A binder for this site on the DUF1905 domain-containing protein from Microbacterium had to cover exposed aromatic rings while also accommodating the polar side of a strand and several basic side chains. Burying the rings can be favorable, but any polar group covered along with them needs a partner to replace its water.

Target sequence: MQVEFAADIWRWEARAELWCFVAVPDEISEALHELPGPRAGFGSVPVEVRLAASVWRTSIFPETARGRFVLPLKKAVRQRYGLGVGDRVTVSIETVGI

Starting nanobody sequence: EVQLQASGGGLVQAGGSLRLSCAASGRTSDIAAMAWFRQAPGKEREFVTAISWSDGSTSYTDSVKGRFTISRDNAKNTVYLEMNSLKPEDTAVYYCATAEYWLGRGMVNIYDYDYWGQGTQVTVSS

The two are predicted to dock like this:
């Protein structure tokens, strides 16, 4: 499954450390919950992410058991493109494996 | 940039114990969690356990619960893995890793971790 979407960068408010994420849109999140196969028992899904010229692998994590997924945006990617909280980005994600 | 040095591996008989340690150096202020993974010959690297750097919450894979204990020393930027009641199936190279965020029990994929140590061999004889 491969999808592209735009989203705003936000931070995890419960922590003093800067952890940044984008939300996977609800429609795409619903489709991701319907995929067959095991997820490490906690609902996280490994993905390949494309943003601008960067391609990397990470996991997306459900906020609740059947809720929307969130995609972490690591510091190295944010620094490379000068991205911060409130910036809007377009990302492509592709599920790794099934 | 974080450098990780794992140590404490060795050869031990089934039922025995080992203690691994992993010291982090470099830009350690971004560490949110540290974990142990292991890789047996011919198998993929698999999650063993992780600990949150801030509140000490832990996560364990089912096969090691009750036998392995992860702990941390934030002042030394070091995590430990106490391994008790070792079984031959615990034989593997054990790798420590760090992550820049902690989202709890779902952080079981190698892609969730940013920096990796060279590993330390644990061999459990029957």
């Amino acid at each position: 499954m491969q999808v592209e979407f735009a989203a705003d960068i936000w931070r995890w408010e419960a922590r003093a450390e800067l952890w940044c994420f984008v939300a996977v849109p609800d429609e795409i999140s619903e489709a991701l919950h319907e995929l067959p196969g095991p997820r490490a028992g906690f609902g996280s899904v490994p993905v390949e992410v494309r943003l601008a010229a960067s391609v990397w692998r990470t996991s997306i994590f459900p906020e609740t058991a059947r809720g929307r997924f969130v995609l972490p945006l690591k510091k190295a990617v944010r620094q490379r493109y000068g991205l911060g909280v409130g910036d809007r980005v377009t990302v492509s994600i592709e599920t790794v494996g099934i | 940039e974080v450098q990780l040095q794992a140590s404490g591996g060795g050869l031990v008989q089934a039922g025995g114990s080992l203690r691994l340690s992993c010291a982090a150096s470099g830009r350690t202020s971004d560490i949110a969690a540290m974990a142990w993974f292991r890789q047996a010959p011919g198998k993929e690297r698999e999650f063993v356990t992780a600990i949150s750097w801030s509140d000490g919450s832990t996560s364990y894979t089912d096969s090691v619960k009750g036998r392995f204990t992860i702990s941390r020393d934030n002042a030394k930027n070091t995590v430990y893995l106490e391994m008790n009641s070792l079984k031959p199936e615990d034989t593997a190279v054990y790798y420590c890793a760090t992550a820049e965020y902690w989202l709890g029990r779902g952080m079981v994929n190698i892609y969730d971790y940013d920096y990796w140590g060279q590993g330390t061999q644990v061999t459990v004889s029957s």

Numbering runs sequentially along each chain, without an antibody scheme. All structures and binding effects described here were computed, and none was measured.

The starting nanobody, the first baseline, bound mainly through CDR3 in the model. That loop covered the target's aromatic patch of Trp12, Trp19, Phe21 and Phe61, hydrogen-bonded to its strand from Arg57 to Ser59, and reached its Lys74 and Lys75. Mutations below are always in the binder, and in CDR3 unless noted.

The first mutant changed aspartate 30 to glutamine in CDR1, leucine 103 to lysine and glycine 106 to leucine. Asp30 had formed a salt bridge with target Lys75, Leu103 had rested on Trp12, Phe21 and Phe61, and the Gly106 backbone had bonded to Ser44. Predicted affinity fell. The nanobody shifted to another pose, with Lys103 grazing target Leu18 and the other new residues finding no lasting partner. A charge probably suited the aromatic patch poorly, though the mutations could not be separated.

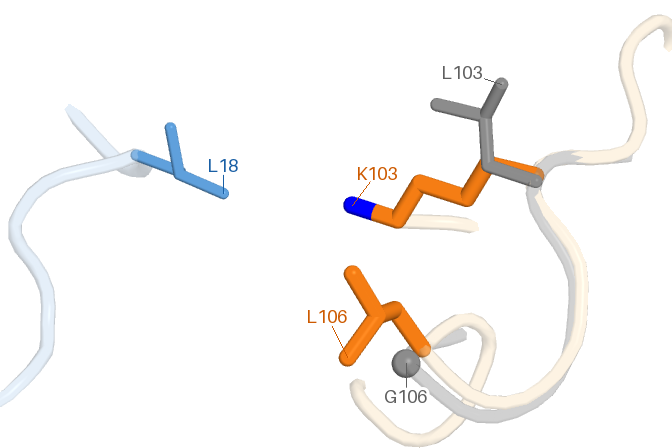
Leucine 103 to lysine and glycine 106 to leucine near target Leu18, with the old binder laid onto the new pose, old side chains gray, new ones orange and target residues blue. In every panel, a dashed line is a polar contact in that particular model; the description keeps to bonds found in a majority of the models.

Next came methionine 107 to arginine, valine 108 to threonine and asparagine 109 to tryptophan. The originals had touched target Phe61, touched Ala40 and hydrogen-bonded to Ser59, respectively. This mutant ranked worse in the prediction. Arg107 still lay against Phe61, Thr108 brushed Gly41, and Trp109 spread over Pro46, Arg57, Thr58 and Val96. The added surface may not have repaid the lost hydrogen bond and the greater polarity at 107 and 108.

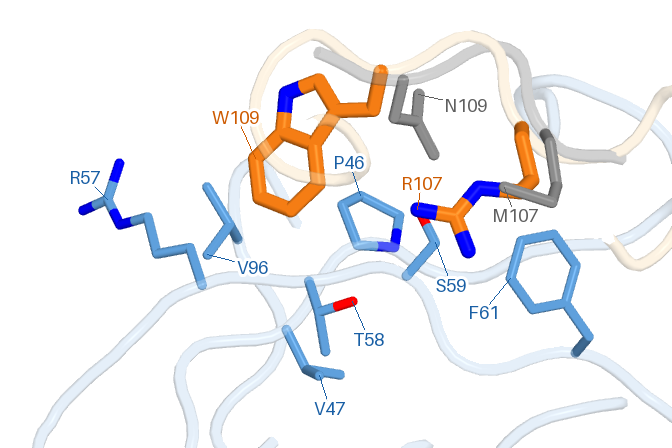
Asparagine 109 to tryptophan and methionine 107 to arginine, with target Pro46, Arg57, Thr58, Ser59, Phe61 and Val96.

Isoleucine 110 to glutamate altered a residue with no persistent target contact. It underperformed in silico. The glutamate found no partner either, so the contacts offered no explanation.

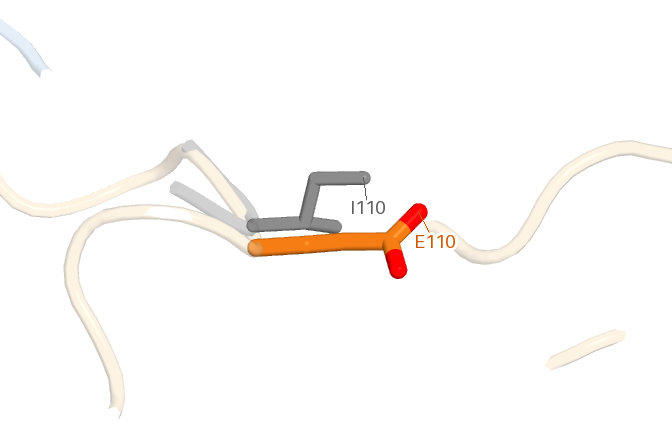
Isoleucine 110 to glutamate, with no target residue near enough to draw.

Tyrosine 101 to leucine was then combined with leucine 103 to phenylalanine and methionine 107 to glycine. Tyr101 had contacted target Trp19, Phe61, Pro72 and Lys74 and bonded to Thr58, Leu103 had sat in the aromatic patch, and Met107 had covered Phe61. The combination came out behind in the prediction. Leu101 lost Phe61 and Thr58, Phe103 lay against Phe61 and Pro72 instead of reaching Trp12 and Phe21, and Gly107 hardly met Phe61. Binder Trp102 settled onto Trp19, but the patch as a whole was probably less well covered.

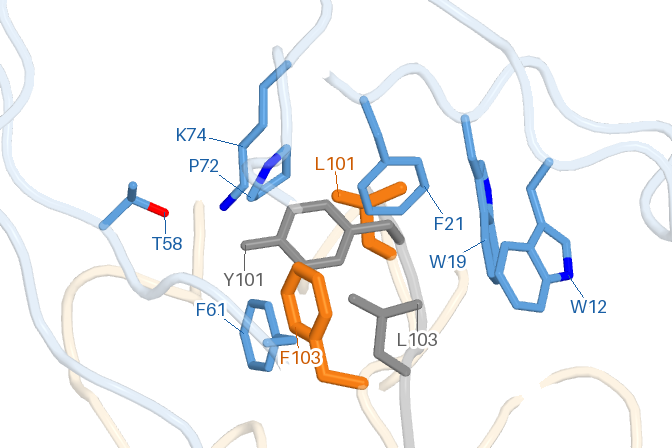
Tyrosine 101 to leucine and leucine 103 to phenylalanine, with target Trp12, Trp19, Phe21, Phe61 and Pro72.

Tyrosine 113 to tryptophan enlarged a side chain that only skimmed target Lys74. Computed affinity dropped. The indole made no sustained contact, and so slight a change in contacts did not account for the result.

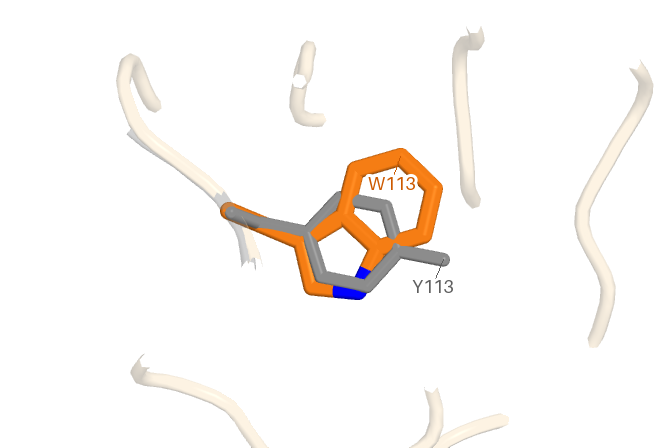
Tyrosine 113 to tryptophan, with no target residue within drawing range.

Aspartate 114 to threonine replaced a residue that lay against target Lys74 in a salt bridge. The predicted ranking was essentially unchanged, and the baseline was kept. Thr114 scarcely reached the lysine, suggesting that the ion pair contributed little, as is common where water competes for the charges.

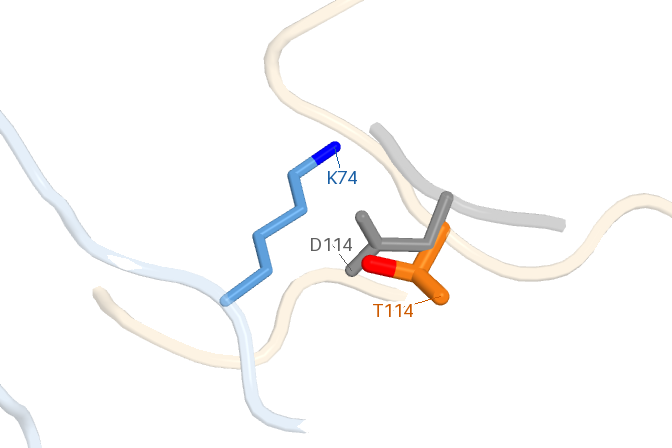
Aspartate 114 to threonine beside target Lys74.

Another mutant joined glycine 106 to alanine, asparagine 109 to serine and aspartate 112 to serine. Gly106 had bonded to target Ser44, and the other two to Ser59. Predicted affinity fell sharply. Ala106 touched Phe61 instead of Ser44, Ser109 kept its bond, and Ser112 only brushed Ser59 and Phe61. Binder Met107 also left Phe61, and Tyr111 lost its backbone bond to Lys74. Weakened polar anchoring may have let the loop shift.

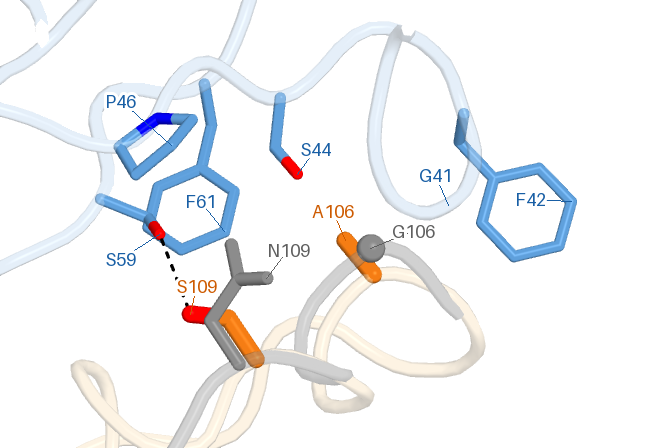
Glycine 106 to alanine and asparagine 109 to serine, with target Phe42, Ser44, Pro46, Ser59 and Phe61.

In CDR2, serine 54 to phenylalanine replaced a hydrogen-bond partner of target Arg15. The mutant came out level in the prediction and was not adopted. The ring leaned on Glu17 and Trp19, while binder Tyr101 lost touch with Lys74, so gains and losses apparently cancelled.

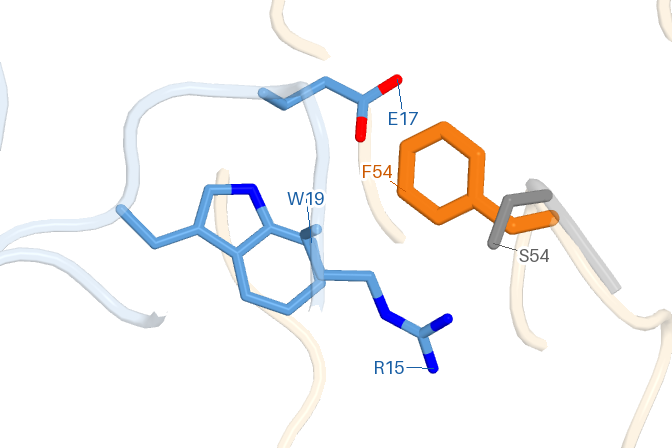
Serine 54 to phenylalanine, with target Arg15, Glu17 and Trp19.

Tyrosine 101 to phenylalanine removed the hydroxyl that bonded to target Thr58. Predicted affinity held about steady, leaving the baseline in place. The ring retained Trp19, Phe61, Pro72 and Lys74, which implied that nonpolar contact mattered more here than the hydrogen bond.

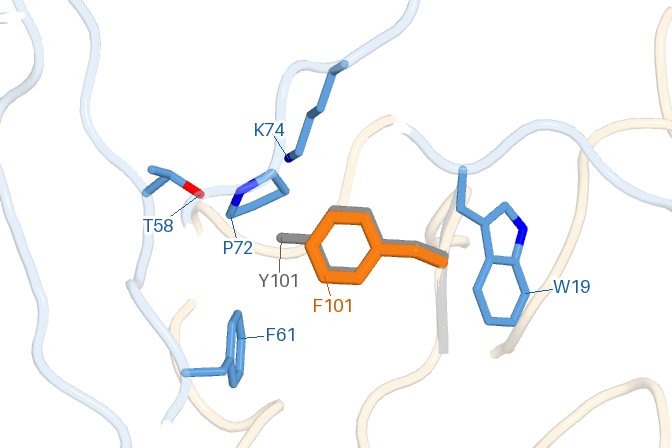
Tyrosine 101 to phenylalanine among target Trp19, Thr58, Phe61, Pro72 and Lys74.

Tyrosine 101 to leucine and leucine 103 to phenylalanine then returned, alongside tryptophan 102 to phenylalanine. Tyr101 and Leu103 had shared the aromatic patch, whereas Trp102 had only grazed target Trp19. This mutant outperformed in silico and became the baseline. Leu101 held Trp19, Pro72 and Lys74, Phe102 stayed marginal, and Phe103 contacted Trp12, Phe21, Phe61 and Val70. The backbone bond to Lys74 passed from binder Tyr111 to Asp112. Unlike the earlier mutant with Leu101 and Phe103, this one retained Met107 and carried Phe102, and either difference might have helped seat Phe103.

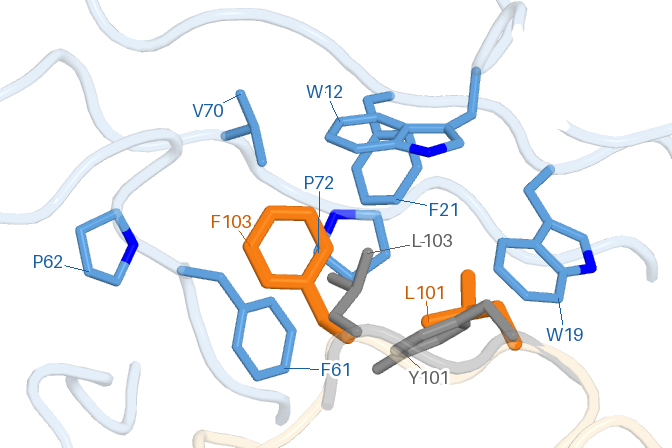
Tyrosine 101 to leucine and leucine 103 to phenylalanine, with target Trp12, Trp19, Phe21, Phe61, Val70 and Pro72.

On this new baseline, asparagine 109 to phenylalanine replaced a hydrogen-bond partner of target Ser59. It ranked far worse in the prediction, and no reliable pose emerged. Losing the polar amide was a plausible cause. Bulk alone was less convincing, since the earlier mutant with tryptophan here had still docked.

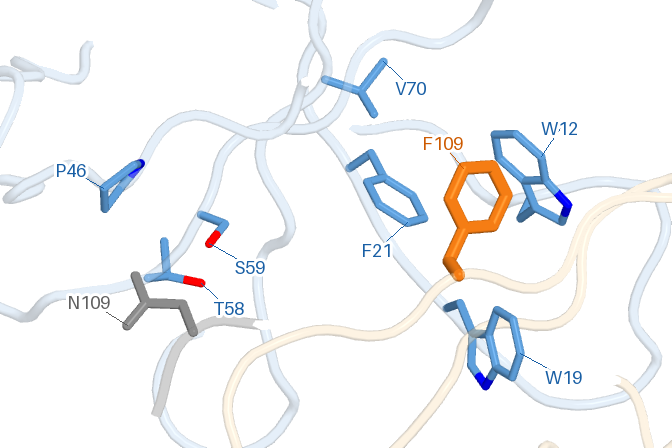
Asparagine 109 to phenylalanine, laid onto the earlier design's pose, with target Pro46, Thr58, Ser59 and nearby aromatic residues.

Tyrosine 113 to phenylalanine trimmed the residue that skimmed target Lys74. Predicted affinity declined. Phe113 skimmed it too, and binder Leu101 even gained Phe21, so the contacts gave no reason. Given the tryptophan result, the tyrosine may have been supporting the nanobody's own loop.

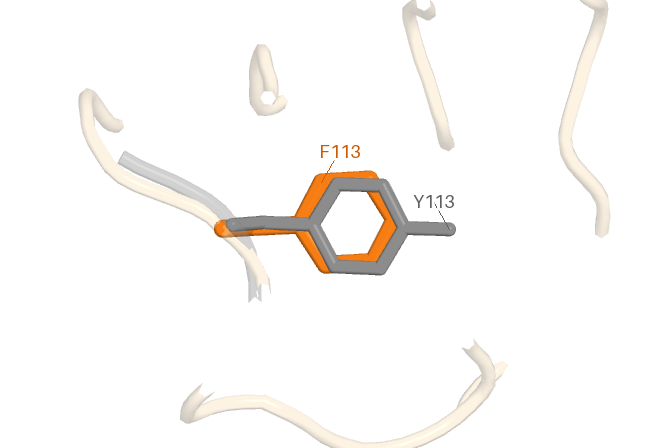
Tyrosine 113 to phenylalanine, with no target residue close enough to show.

Aspartate 112 to asparagine neutralized a residue that bonded to both the side chain and backbone of target Ser59, and through its own backbone to Lys74. The mutant came out far behind in the prediction and could not be placed with confidence. Asparagine has nearly the same shape but trades an accepting oxygen for a donor and loses the charge. The carboxylate itself therefore seemed necessary, consistent with the large loss in the mutant containing Ser112.

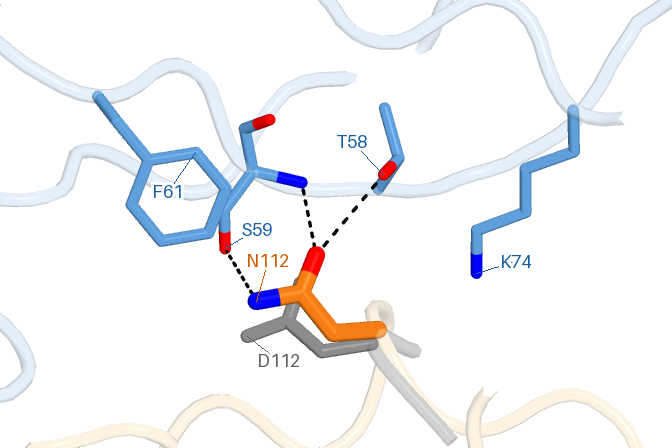
Aspartate 112 to asparagine, with target Thr58, Ser59, Phe61 and Lys74.

Aspartate 30 to asparagine in CDR1 was tested with arginine 105 to histidine and tyrosine 111 to lysine. Asp30 had paired with target Lys75, Arg105 had lain on Phe42, and Tyr111 had bonded to Arg57 while resting against it and Thr58. Computed affinity plunged, and the pose became uncertain. Removing an acid and adding a lysine beside basic target residues was probably unfavorable, although no single mutation could be blamed.

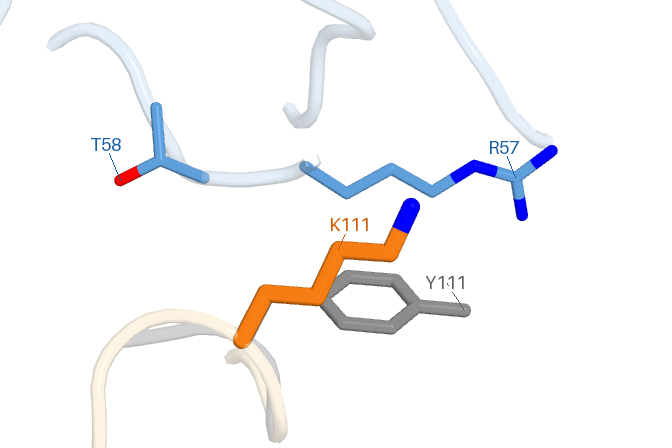
Tyrosine 111 to lysine, laid onto the earlier design's pose, beside target Arg57 and Thr58.

Aspartate 55 to phenylalanine in CDR2 accompanied tyrosine 111 to alanine and tyrosine 113 to leucine. Asp55 had no regular partner, Tyr111 had engaged target Arg57 and Thr58, and Tyr113 was peripheral. The mutant underperformed badly in silico, without a dependable pose. Loss of the Tyr111 ring was a likely contributor, but position 113 had also proved sensitive on its own.

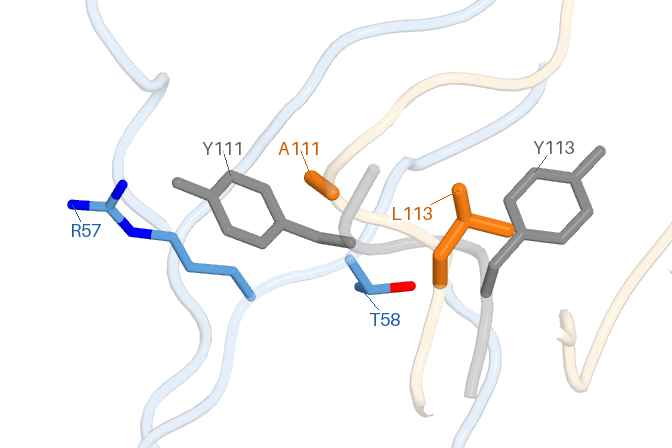
Tyrosine 111 to alanine and tyrosine 113 to leucine, with target Arg57 and Thr58.

Phenylalanine 103 to methionine changed the residue lying among target Trp12, Phe21, Phe61 and Val70. Predicted affinity rose, and this mutant became the baseline. Met103 kept the aromatic partners while giving up Val70. Its flexible chain and polarizable sulfur may have fitted between the rings better than a rigid phenyl group.

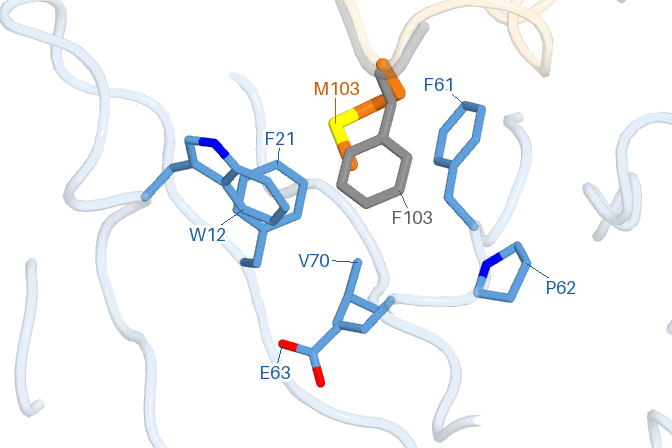
Phenylalanine 103 to methionine, with target Trp12, Phe21, Phe61 and Val70.

Leucine 101 to tyrosine and methionine 103 to leucine restored the starting residues on the aromatic patch, while arginine 105 to glycine removed the side chain lying on target Phe42. The mutant ranked worse in the prediction. Tyr101 regained Phe61 and Thr58, and Leu103 met the same rings as methionine, but Gly105 only brushed Gly41 and Phe42, and binder Val108 lost Phe42 as well. Uncovering that ring could have contributed, as could either reversion.

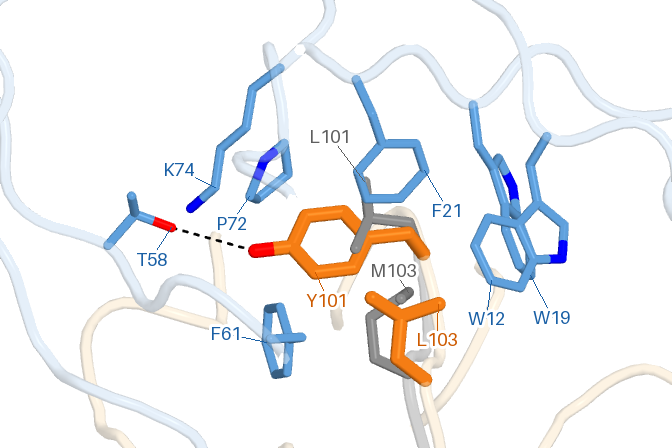
Leucine 101 to tyrosine and methionine 103 to leucine, with target Trp12, Trp19, Phe21, Thr58 and Phe61.

Phenylalanine 102 to serine shrank a residue that made only glancing contact with target Trp19. It came out behind in the prediction. Serine touched Trp19 just as lightly, so the contacts left the loss unexplained, although a ring here might help organize the loop.

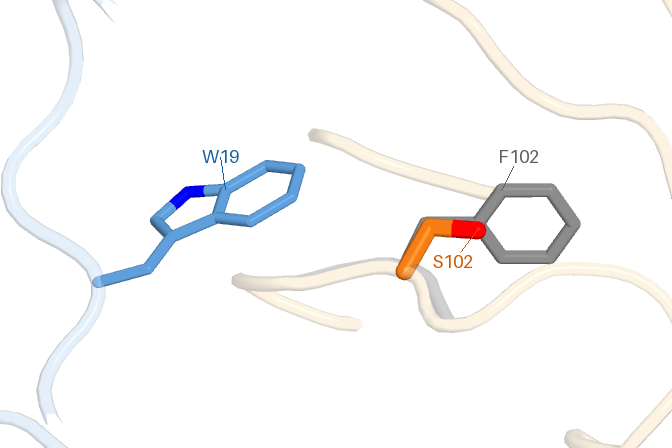
Phenylalanine 102 to serine beside target Trp19.

Tyrosine 111 to phenylalanine took the hydroxyl from the residue that rested on target Arg57 and Thr58 and bonded to the arginine. Predicted affinity fell. Phe111 kept that packing and added Pro46 and Ser59, but the hydrogen bond vanished, and binder Val108 left Phe42. Together with the larger losses in mutants containing lysine or alanine here, this suggested that both ring and hydroxyl were useful.

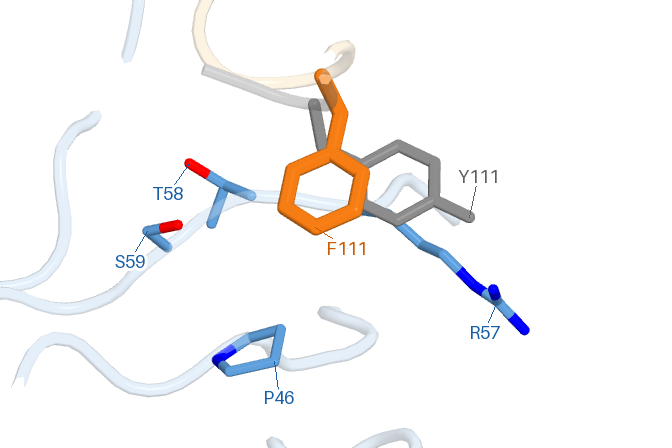
Tyrosine 111 to phenylalanine, with target Pro46, Arg57, Thr58 and Ser59.

The best design overall carried tyrosine 101 to leucine, tryptophan 102 to phenylalanine and leucine 103 to methionine. It outperformed the starting nanobody in silico and had a confidently modelled interface.

Final nanobody sequence: EVQLQASGGGLVQAGGSLRLSCAASGRTSDIAAMAWFRQAPGKEREFVTAISWSDGSTSYTDSVKGRFTISRDNAKNTVYLEMNSLKPEDTAVYYCATAELFMGRGMVNIYDYDYWGQGTQVTVSS

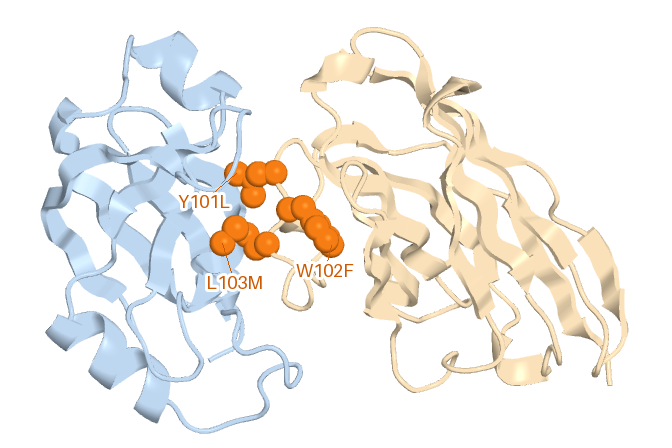
The final complex, with the target pale blue, the binder pale orange and side chains that differ from the start as orange spheres.

The predictions favored nonpolar cover for the target's aromatic patch: methionine at binder position 103 among Trp12, Phe21 and Phe61, leucine at 101 against Trp19 and Pro72, and phenylalanine between them at 102. Along the target's Arg57 to Ser59 strand they favored precise polar partners, namely Asn109, Asp112 and Tyr111, where even conservative changes at the last two were costly. Binder Ile110 and Tyr113 were best left alone despite little target contact, while positions 54 and 114 tolerated the substitutions tried. Keeping Asp30 opposite target Lys75, Arg105 on Phe42, Gly106 by Ser44 and Met107 on Phe61 also looked prudent, although these were only changed in combinations. The things to avoid, by these predictions, were charge in the aromatic patch, loss of the carboxylate at 112, and trading the strand's hydrogen bonds for hydrophobic bulk.